Our target is an ANTAR domain-containing protein from Betaproteobacteria, possibly just one domain of it.

Here is its sequence: MRTFFAWHQSILTSNAHRRTSRLQILLLHDSEHDIARLEAVLLESGHYLCSVCANARTLAKEVERHRPDLLLIATDDPSRDMVEQICVQSQFRERPIVMLTESDDPQAMRAAVSAGVAAYVVAGFKPERMSAVLDVALLRFNHEREQFASIAAAERREAEQATIGKAKAWLRRQGLSENEAYAQLRATAMRERCTIAEVAERVVGA

And here is the 78-residue minibinder we start from: QSEVKREFLELFREFLRRIRRDPDKFDREEFNEFFNELFYIFFNEGSDEVDDDEFEIMREILIRFDEIFDEVFRRQRQ

The predicted pose of the binder on its target:
Amino acid sequence: MRTFFAWHQSILTSNAHRRTSRLQILLLHDSEHDIARLEAVLLESGHYLCSVCANARTLAKEVERHRPDLLLIATDDPSRDMVEQICVQSQFRERPIVMLTESDDPQAMRAAVSAGVAAYVVAGFKPERMSAVLDVALLRFNHEREQFASIAAAERREAEQATIGKAKAWLRRQGLSENEAYAQLRATAMRERCTIAEVAERVVGA
Amino acid sequence: QSEVKREFLELFREFLRRIRRDPDKFDREEFNEFFNELFYIFFNEGSDEVDDDEFEIMREILIRFDEIFDEVFRRQRQ
Repeated sequence: MRTFFAWHQSILTSNAHRRTSRLQILLLHDSEHDIARLEAVLLESGHYLCSVCANARTLAKEVERHRPDLLLIATDDPSRDMVEQICVQSQFRERPIVMLTESDDPQAMRAAVSAGVAAYVVAGFKPERMSAVLDVALLRFNHEREQFASIAAAERREAEQATIGKAKAWLRRQGLSENEAYAQLRATAMRERCTIAEVAERVVGA
Repeated sequence: QSEVKREFLELFREFLRRIRRDPDKFDREEFNEFFNELFYIFFNEGSDEVDDDEFEIMREILIRFDEIFDEVFRRQRQ
């Protein structure tokens, strides 16, 4: 908590800026946005357009080929199906998707975020602020990825405990006490230099 | 001073008051709710209504928010 309050005071007195490392960006566009100006702004910010796509059909191939750090989608009116296609084809859990759109429809925005878009930016946003938008989008994406990893780890631990429970129940049907069943799983894990859950999986799966 | 910046700063001050009031009951989900609300204001309200100085203040708060996250929840992992 002390560091938290010191951080608050630092914000009130500091003008220091954090700079984002160079990003390899794939641009998908389906309209006559000012792409030349956007590209110039990104280059001035130290970022690189590794690919520019004119339609979503080639997106998956270009993502696989270039493995971009971020997808930038410039569209005037994103359909729900278009957003869902982009998210699936881009492997949205591997990299952030930032959408720039003319649409300010709250339902379209909620659908895009639910489909996995990291940032949904309505047109009229100054192109000169694009680097800051990308920084914040990356921050949110990394934060959400840490949440998903934490949830997945908790689910894996829960599944492992259930498997250990099943293995103990099987050993108890073979005549072992609960303590003996667990001790056997532990001894086998130590002997084979693996986890108790791995031993339990073999017991259950055999 | 724009209305967008005012709403953003008021939400940030509410976040700070919430942590100060009851830090032991503040969890990751509640932190993420404040993050998501601040991100929403920044992405959807940060157009021509704010000047460059105001925009930079909001940007700095969001970038430093990740540092707060690490400081608040670091102790819970040990």

The site is mostly helical, running along target R129 to Q147, with a neighbouring strand and part of the N-terminal region. The binder meets it mainly with its second and third helices. All structures and binding effects here are computed estimates that no experiment has tested. Each step starts from the best design so far, which I'll call the parent sequence.

We begin with V72G, in the binder's third helix, and what it does to predicted binding is improve it. The valine has no steady target contact, and the glycine only grazes target F4. Elsewhere, binder S47 gains a backbone hydrogen bond to target K126, so the benefit may be indirect. We carry V72G forward.

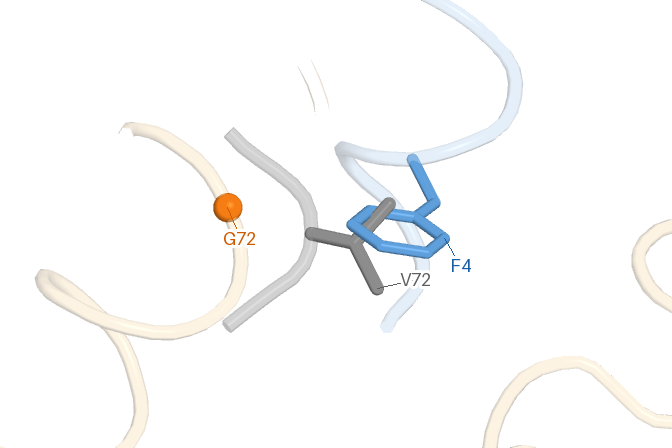
V72G near target F4, with the old binder overlaid on the new pose and, as in all close-ups, the old side chain gray, the new one orange and target residues blue. These views use one predicted model apiece and draw its polar contacts as dashes; the text counts only contacts that most of the models share.

Next, Q1M is predicted to make the binder bind far worse. The glutamine at its N-terminus has no lasting contact with the target, yet with methionine no reliable binding arrangement emerges. The contacts don't explain this, and Q1 stays.

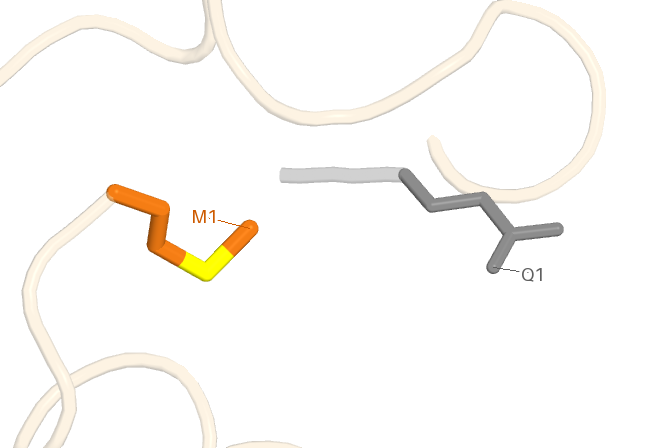
Q1M overlaid on the parent's pose, with no target residue close enough to draw.

I57A, in the third helix, seems to hurt predicted binding. The isoleucine has no steady partner on the target, but the alanine variant cannot be placed with confidence. Perhaps I57 supports the binder's own fold. We keep it.

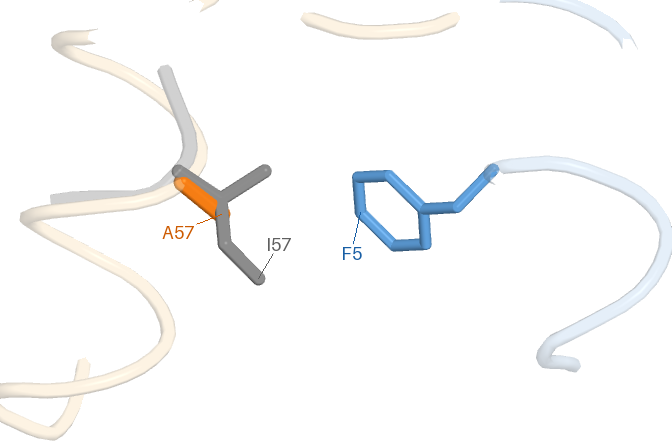
I57A, shown with target F5.

Now D51Q, in the loop before the third helix: in the model it is probably indistinguishable from the parent sequence. Binder D51 hydrogen-bonds to target R129 through its backbone, whereas glutamine only brushes that arginine. The negative charge appears dispensable, but with nothing gained, D51 stays.

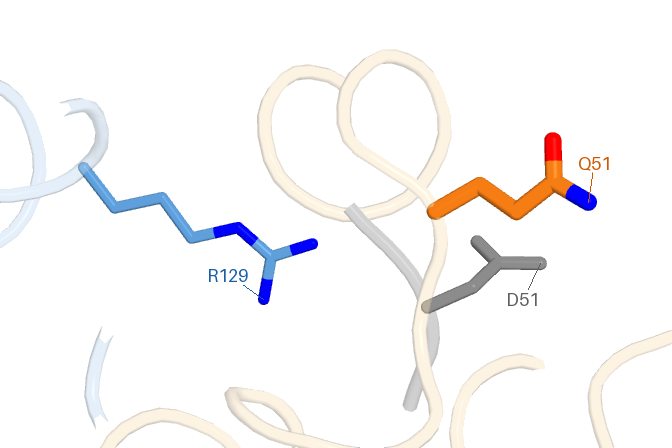
D51Q beside target R129.

F39L and G46A together, both in the second helix, produce far tighter predicted binding than the parent sequence. Binder F39 lies against target V136, L139 and R140, and the smaller leucine keeps only R140. Position 46 skims target R129 before and after. The binder shifts, bringing its F35 against target R140 and giving up contacts with target M1, F4 and H8. Less bulk at 39 may let it settle better, and alanine generally favors a helix more than glycine does, but we can't divide the credit. Both changes go forward.

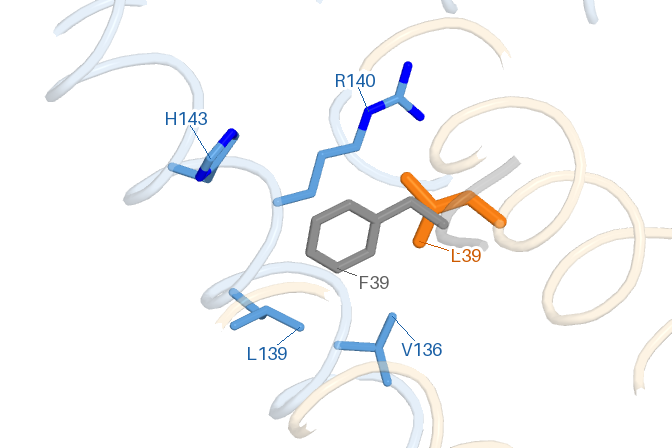
F39L with target V136, L139, R140 and H143.

What Y40R does to modelled binding is essentially nothing. The tyrosine, in the second helix, rests on target M109, while arginine hardly reaches it. That suggests this contact contributes little, and the parent sequence stands.

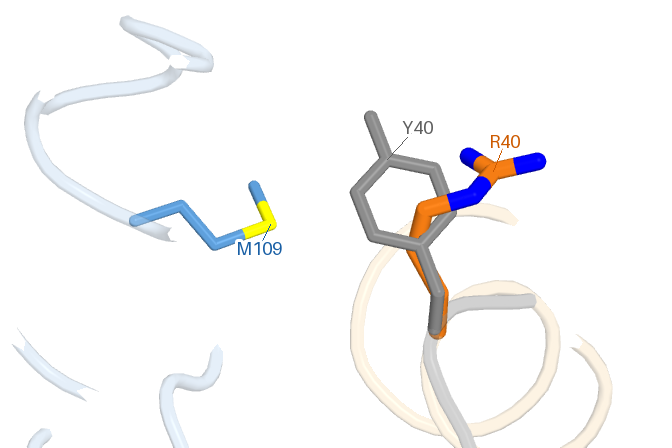
Y40R beside target M109.

Further along that helix, F43L is expected to make the binder bind far worse. The phenylalanine fills a hydrophobic patch formed by target A119, V121, V133, V136 and A137. With leucine, the model finds no dependable pose. Leucine is hydrophobic too, but presumably lacks the reach and flat face to span this patch. F43 stays.

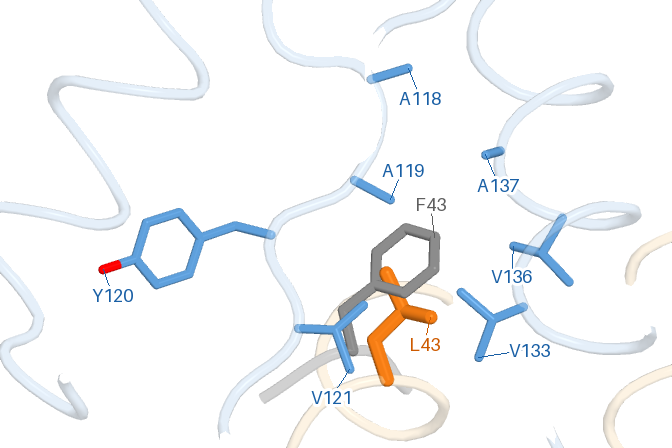
F43L among target A119, V121, V133, V136 and A137.

F55E with R59H, both in the third helix, seems to hurt predicted binding badly. Binder F55 covers target R129, A132 and V133. Binder R59 forms a salt bridge with target D135, lies along A132 and V136, and hydrogen-bonds to the backbone of A16 and R18. The variant has no convincing placement. It puts a charge on a largely nonpolar surface and swaps a long cation for a short, mostly neutral ring. Either could be responsible, and we keep neither.

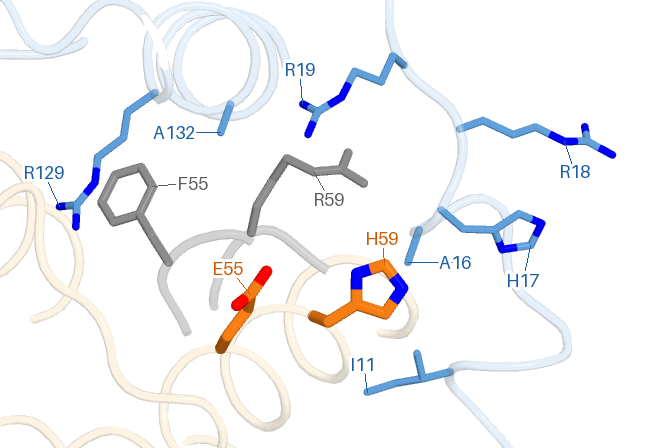
F55E and R59H overlaid on the parent's pose, near target A16, R18, R129 and A132.

With S47T, in the loop after the second helix, the modelled complex is probably looser than the parent sequence's. The serine makes backbone hydrogen bonds to target K126 and R129, and threonine keeps only the latter. The binder moves, touching target F4, F5 and H8, while its F35 leaves target R140 and its F43 leaves V121. Branching next to the backbone may suit this loop poorly. We stay with serine.

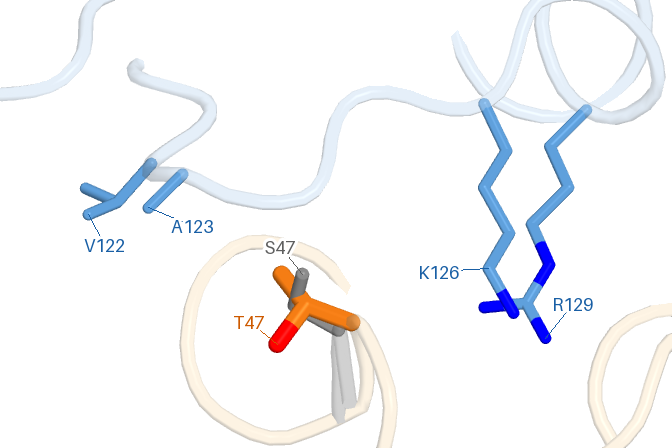
S47T with target V122, A123, K126 and R129.

R28A and R64L together produce far weaker predicted binding than the parent sequence. Binder R28, in the second helix, leans on target Q147 and I151. Binder R64, in the third, hydrogen-bonds to target S10 and lies against I11. Without these long, polar side chains the pose becomes uncertain, though we can't say which loss matters. Both arginines stay.

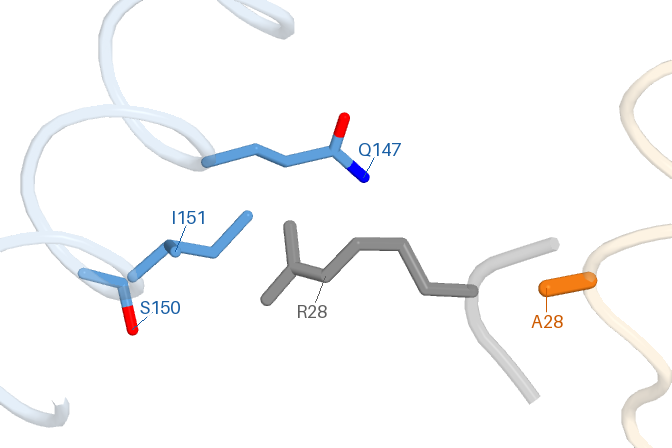
R28A overlaid on the parent's pose, with target Q147, S150 and I151.

What F42H does to predicted binding is reduce it sharply. This second-helix phenylalanine sits on target A132 and V136, and the histidine variant finds no trustworthy pose. Those small nonpolar side chains offer a polar ring nothing to hydrogen-bond with, which is a likely reason. We keep F42.

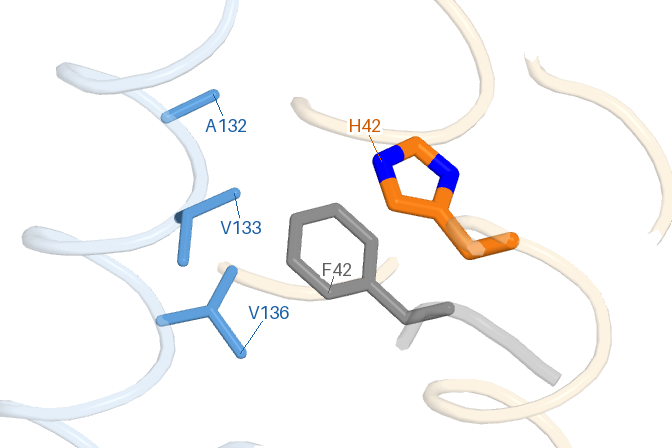
F42H facing target A132, V133 and V136.

S47N with R59K is predicted to leave the binder binding about as before. In the loop, asparagine keeps the backbone bonds to target K126 and R129 and adds hydrogen bonds to the backbone of V122 and A123. In the third helix, lysine loses arginine's bonds to target A16 and R18 but keeps the D135 salt bridge and the packing on A132 and V136. Both may be tolerated, or a gain may offset a loss. The parent sequence is unchanged.

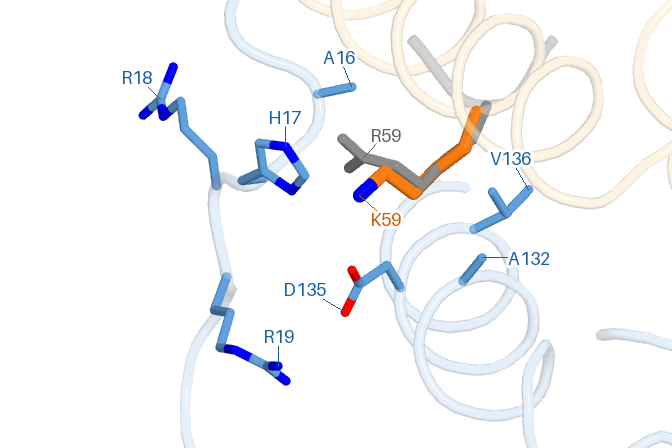
R59K with target A16, R18, A132, D135 and V136.

R59F, on its own, seems very damaging to predicted binding. The ring still lies against target A132, D135 and V136, and adds H17, but the salt bridge and the bonds to A16 and R18 are gone. The binder shifts, and its F35, F42 and F43 each lose a contact. Since the lysine variant holds up without the A16 and R18 bonds, a flexible positive side chain facing D135 looks like the important feature. R59 stays.

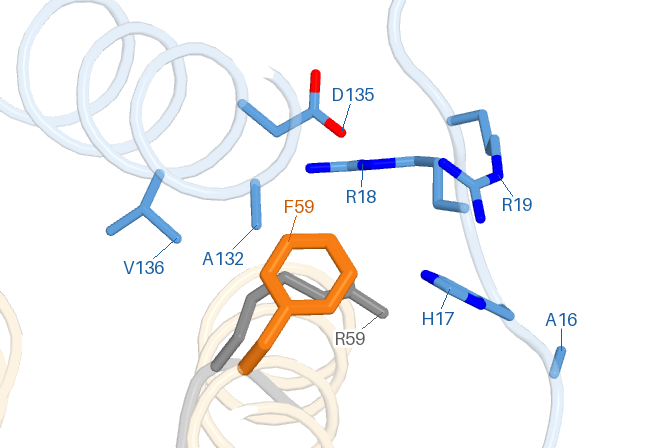
R59F with target H17, A132, D135 and V136.

Now D52N, at the start of the third helix: the modelled complex is probably tighter than the parent sequence's. The aspartate forms a salt bridge with target R129, but also sits close to the negative E128. Neutral asparagine hydrogen-bonds to R129 without that repulsion, which plausibly explains the gain. Binder F43 also picks up a backbone-to-backbone hydrogen bond with target V122, and binder N44 settles against the same valine. D52N goes forward.

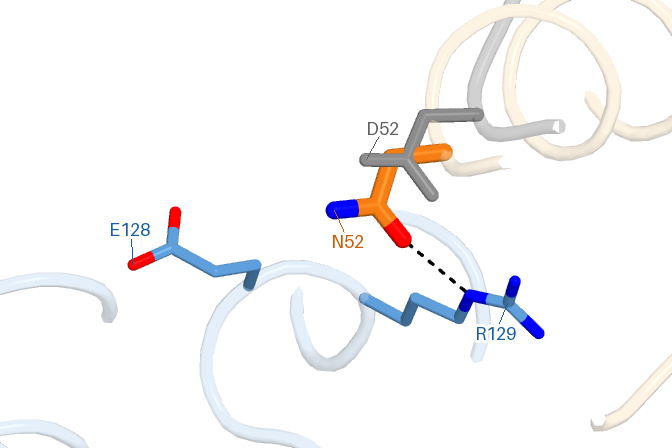
D52N with target E128 and R129.

Next door, D51W produces much looser predicted binding than the parent sequence. The aspartate now only grazes target R129, yet with tryptophan there is no reliable pose. Glutamine was tolerated earlier, so a bulky ring disturbing the loop is a likelier cause than the lost charge. We keep D51.

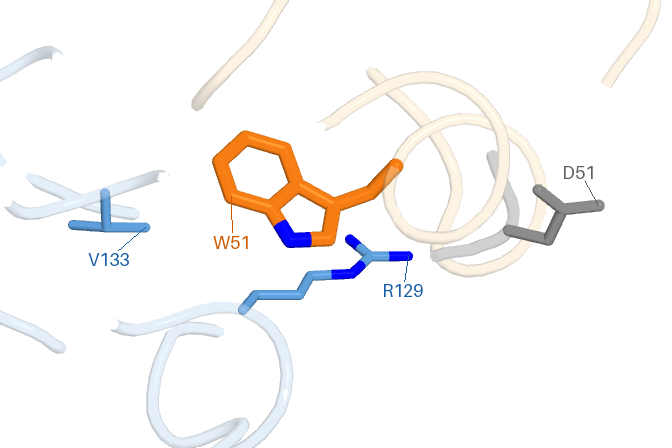
D51W overlaid on the parent's pose, near target R129 and V133.

What R64W does to expected binding is reduce it greatly. In the current parent sequence, this third-helix arginine simply rests on target I11, and the tryptophan variant cannot be confidently placed. As with the earlier pair containing R64L, a hydrophobic replacement fares poorly, perhaps because this spot suits a flexible, polar side chain. R64 stays.

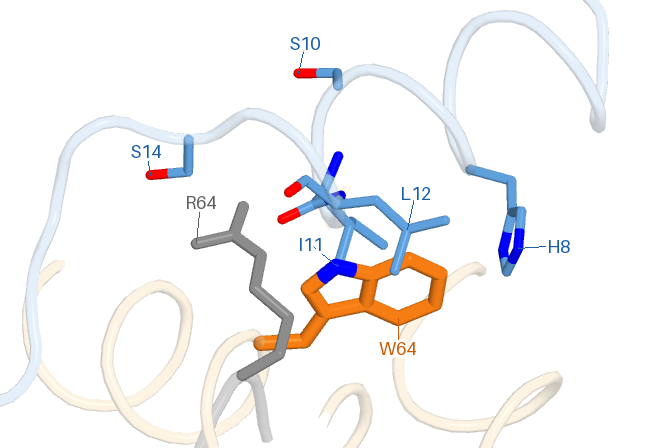
R64W overlaid on the parent's pose, with target H8, S10, I11 and S14.

Back in the second helix, F43W is predicted to make the binder bind far worse. The phenylalanine nestles against target A119, V121, V136 and A137, with its backbone bonded to V122. Tryptophan yields no dependable pose. With the smaller leucine also faring badly, the patch appears closely matched to phenylalanine, which we keep.

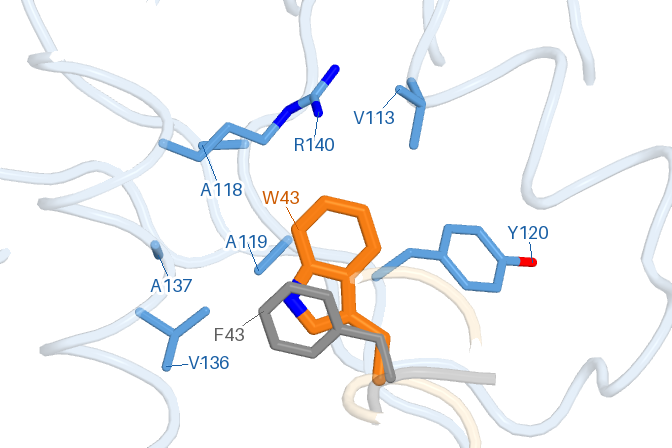
F43W among target A118, A119, Y120, V136, A137 and R140.

The best design overall therefore carries F39L, G46A, D52N and V72G. It is predicted to bind far better than the starting design, and its interface is modelled with confidence.

Its sequence is: QSEVKREFLELFREFLRRIRRDPDKFDREEFNEFFNELLYIFFNEASDEVDNDEFEIMREILIRFDEIFDEGFRRQRQ

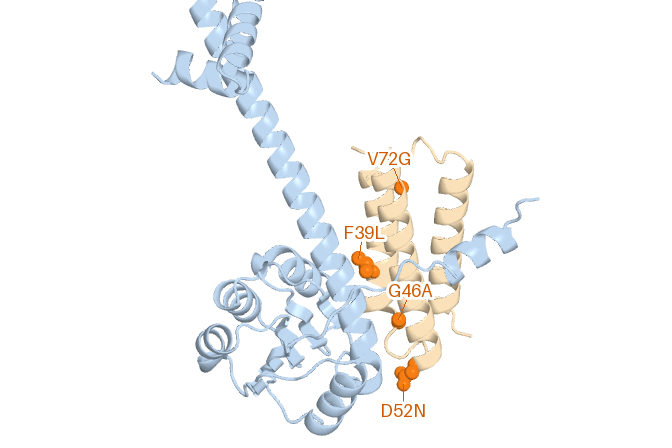
The final complex, with the target pale blue, the binder pale orange and side chains that differ from the start as orange spheres.

So what does this target want? The predictions favor a hydrophobic center, with binder F43 on the patch around target A119, V121, V136 and A137, and F42 on A132 and V136. Binder F55 extends that cover, though it was never changed alone. Leucine at 39 and alanine at 46 are favored as a pair, and glycine at 72 for less clear reasons.

Around that center, they favor a long positive side chain at binder 59 facing target D135, a neutral hydrogen-bonding one at 52 beside target E128 and R129, and arginine at 64 against target I11. Binder 47 does well as serine, and possibly asparagine, holding the loop against target K126 and R129.

They argue against resizing F43, a polar ring at 42, threonine at 47, phenylalanine at 59 and tryptophan at 51 or 64. They also warn against treating residues without steady target contacts as free to change, since replacing binder Q1 or I57 weakens predicted binding.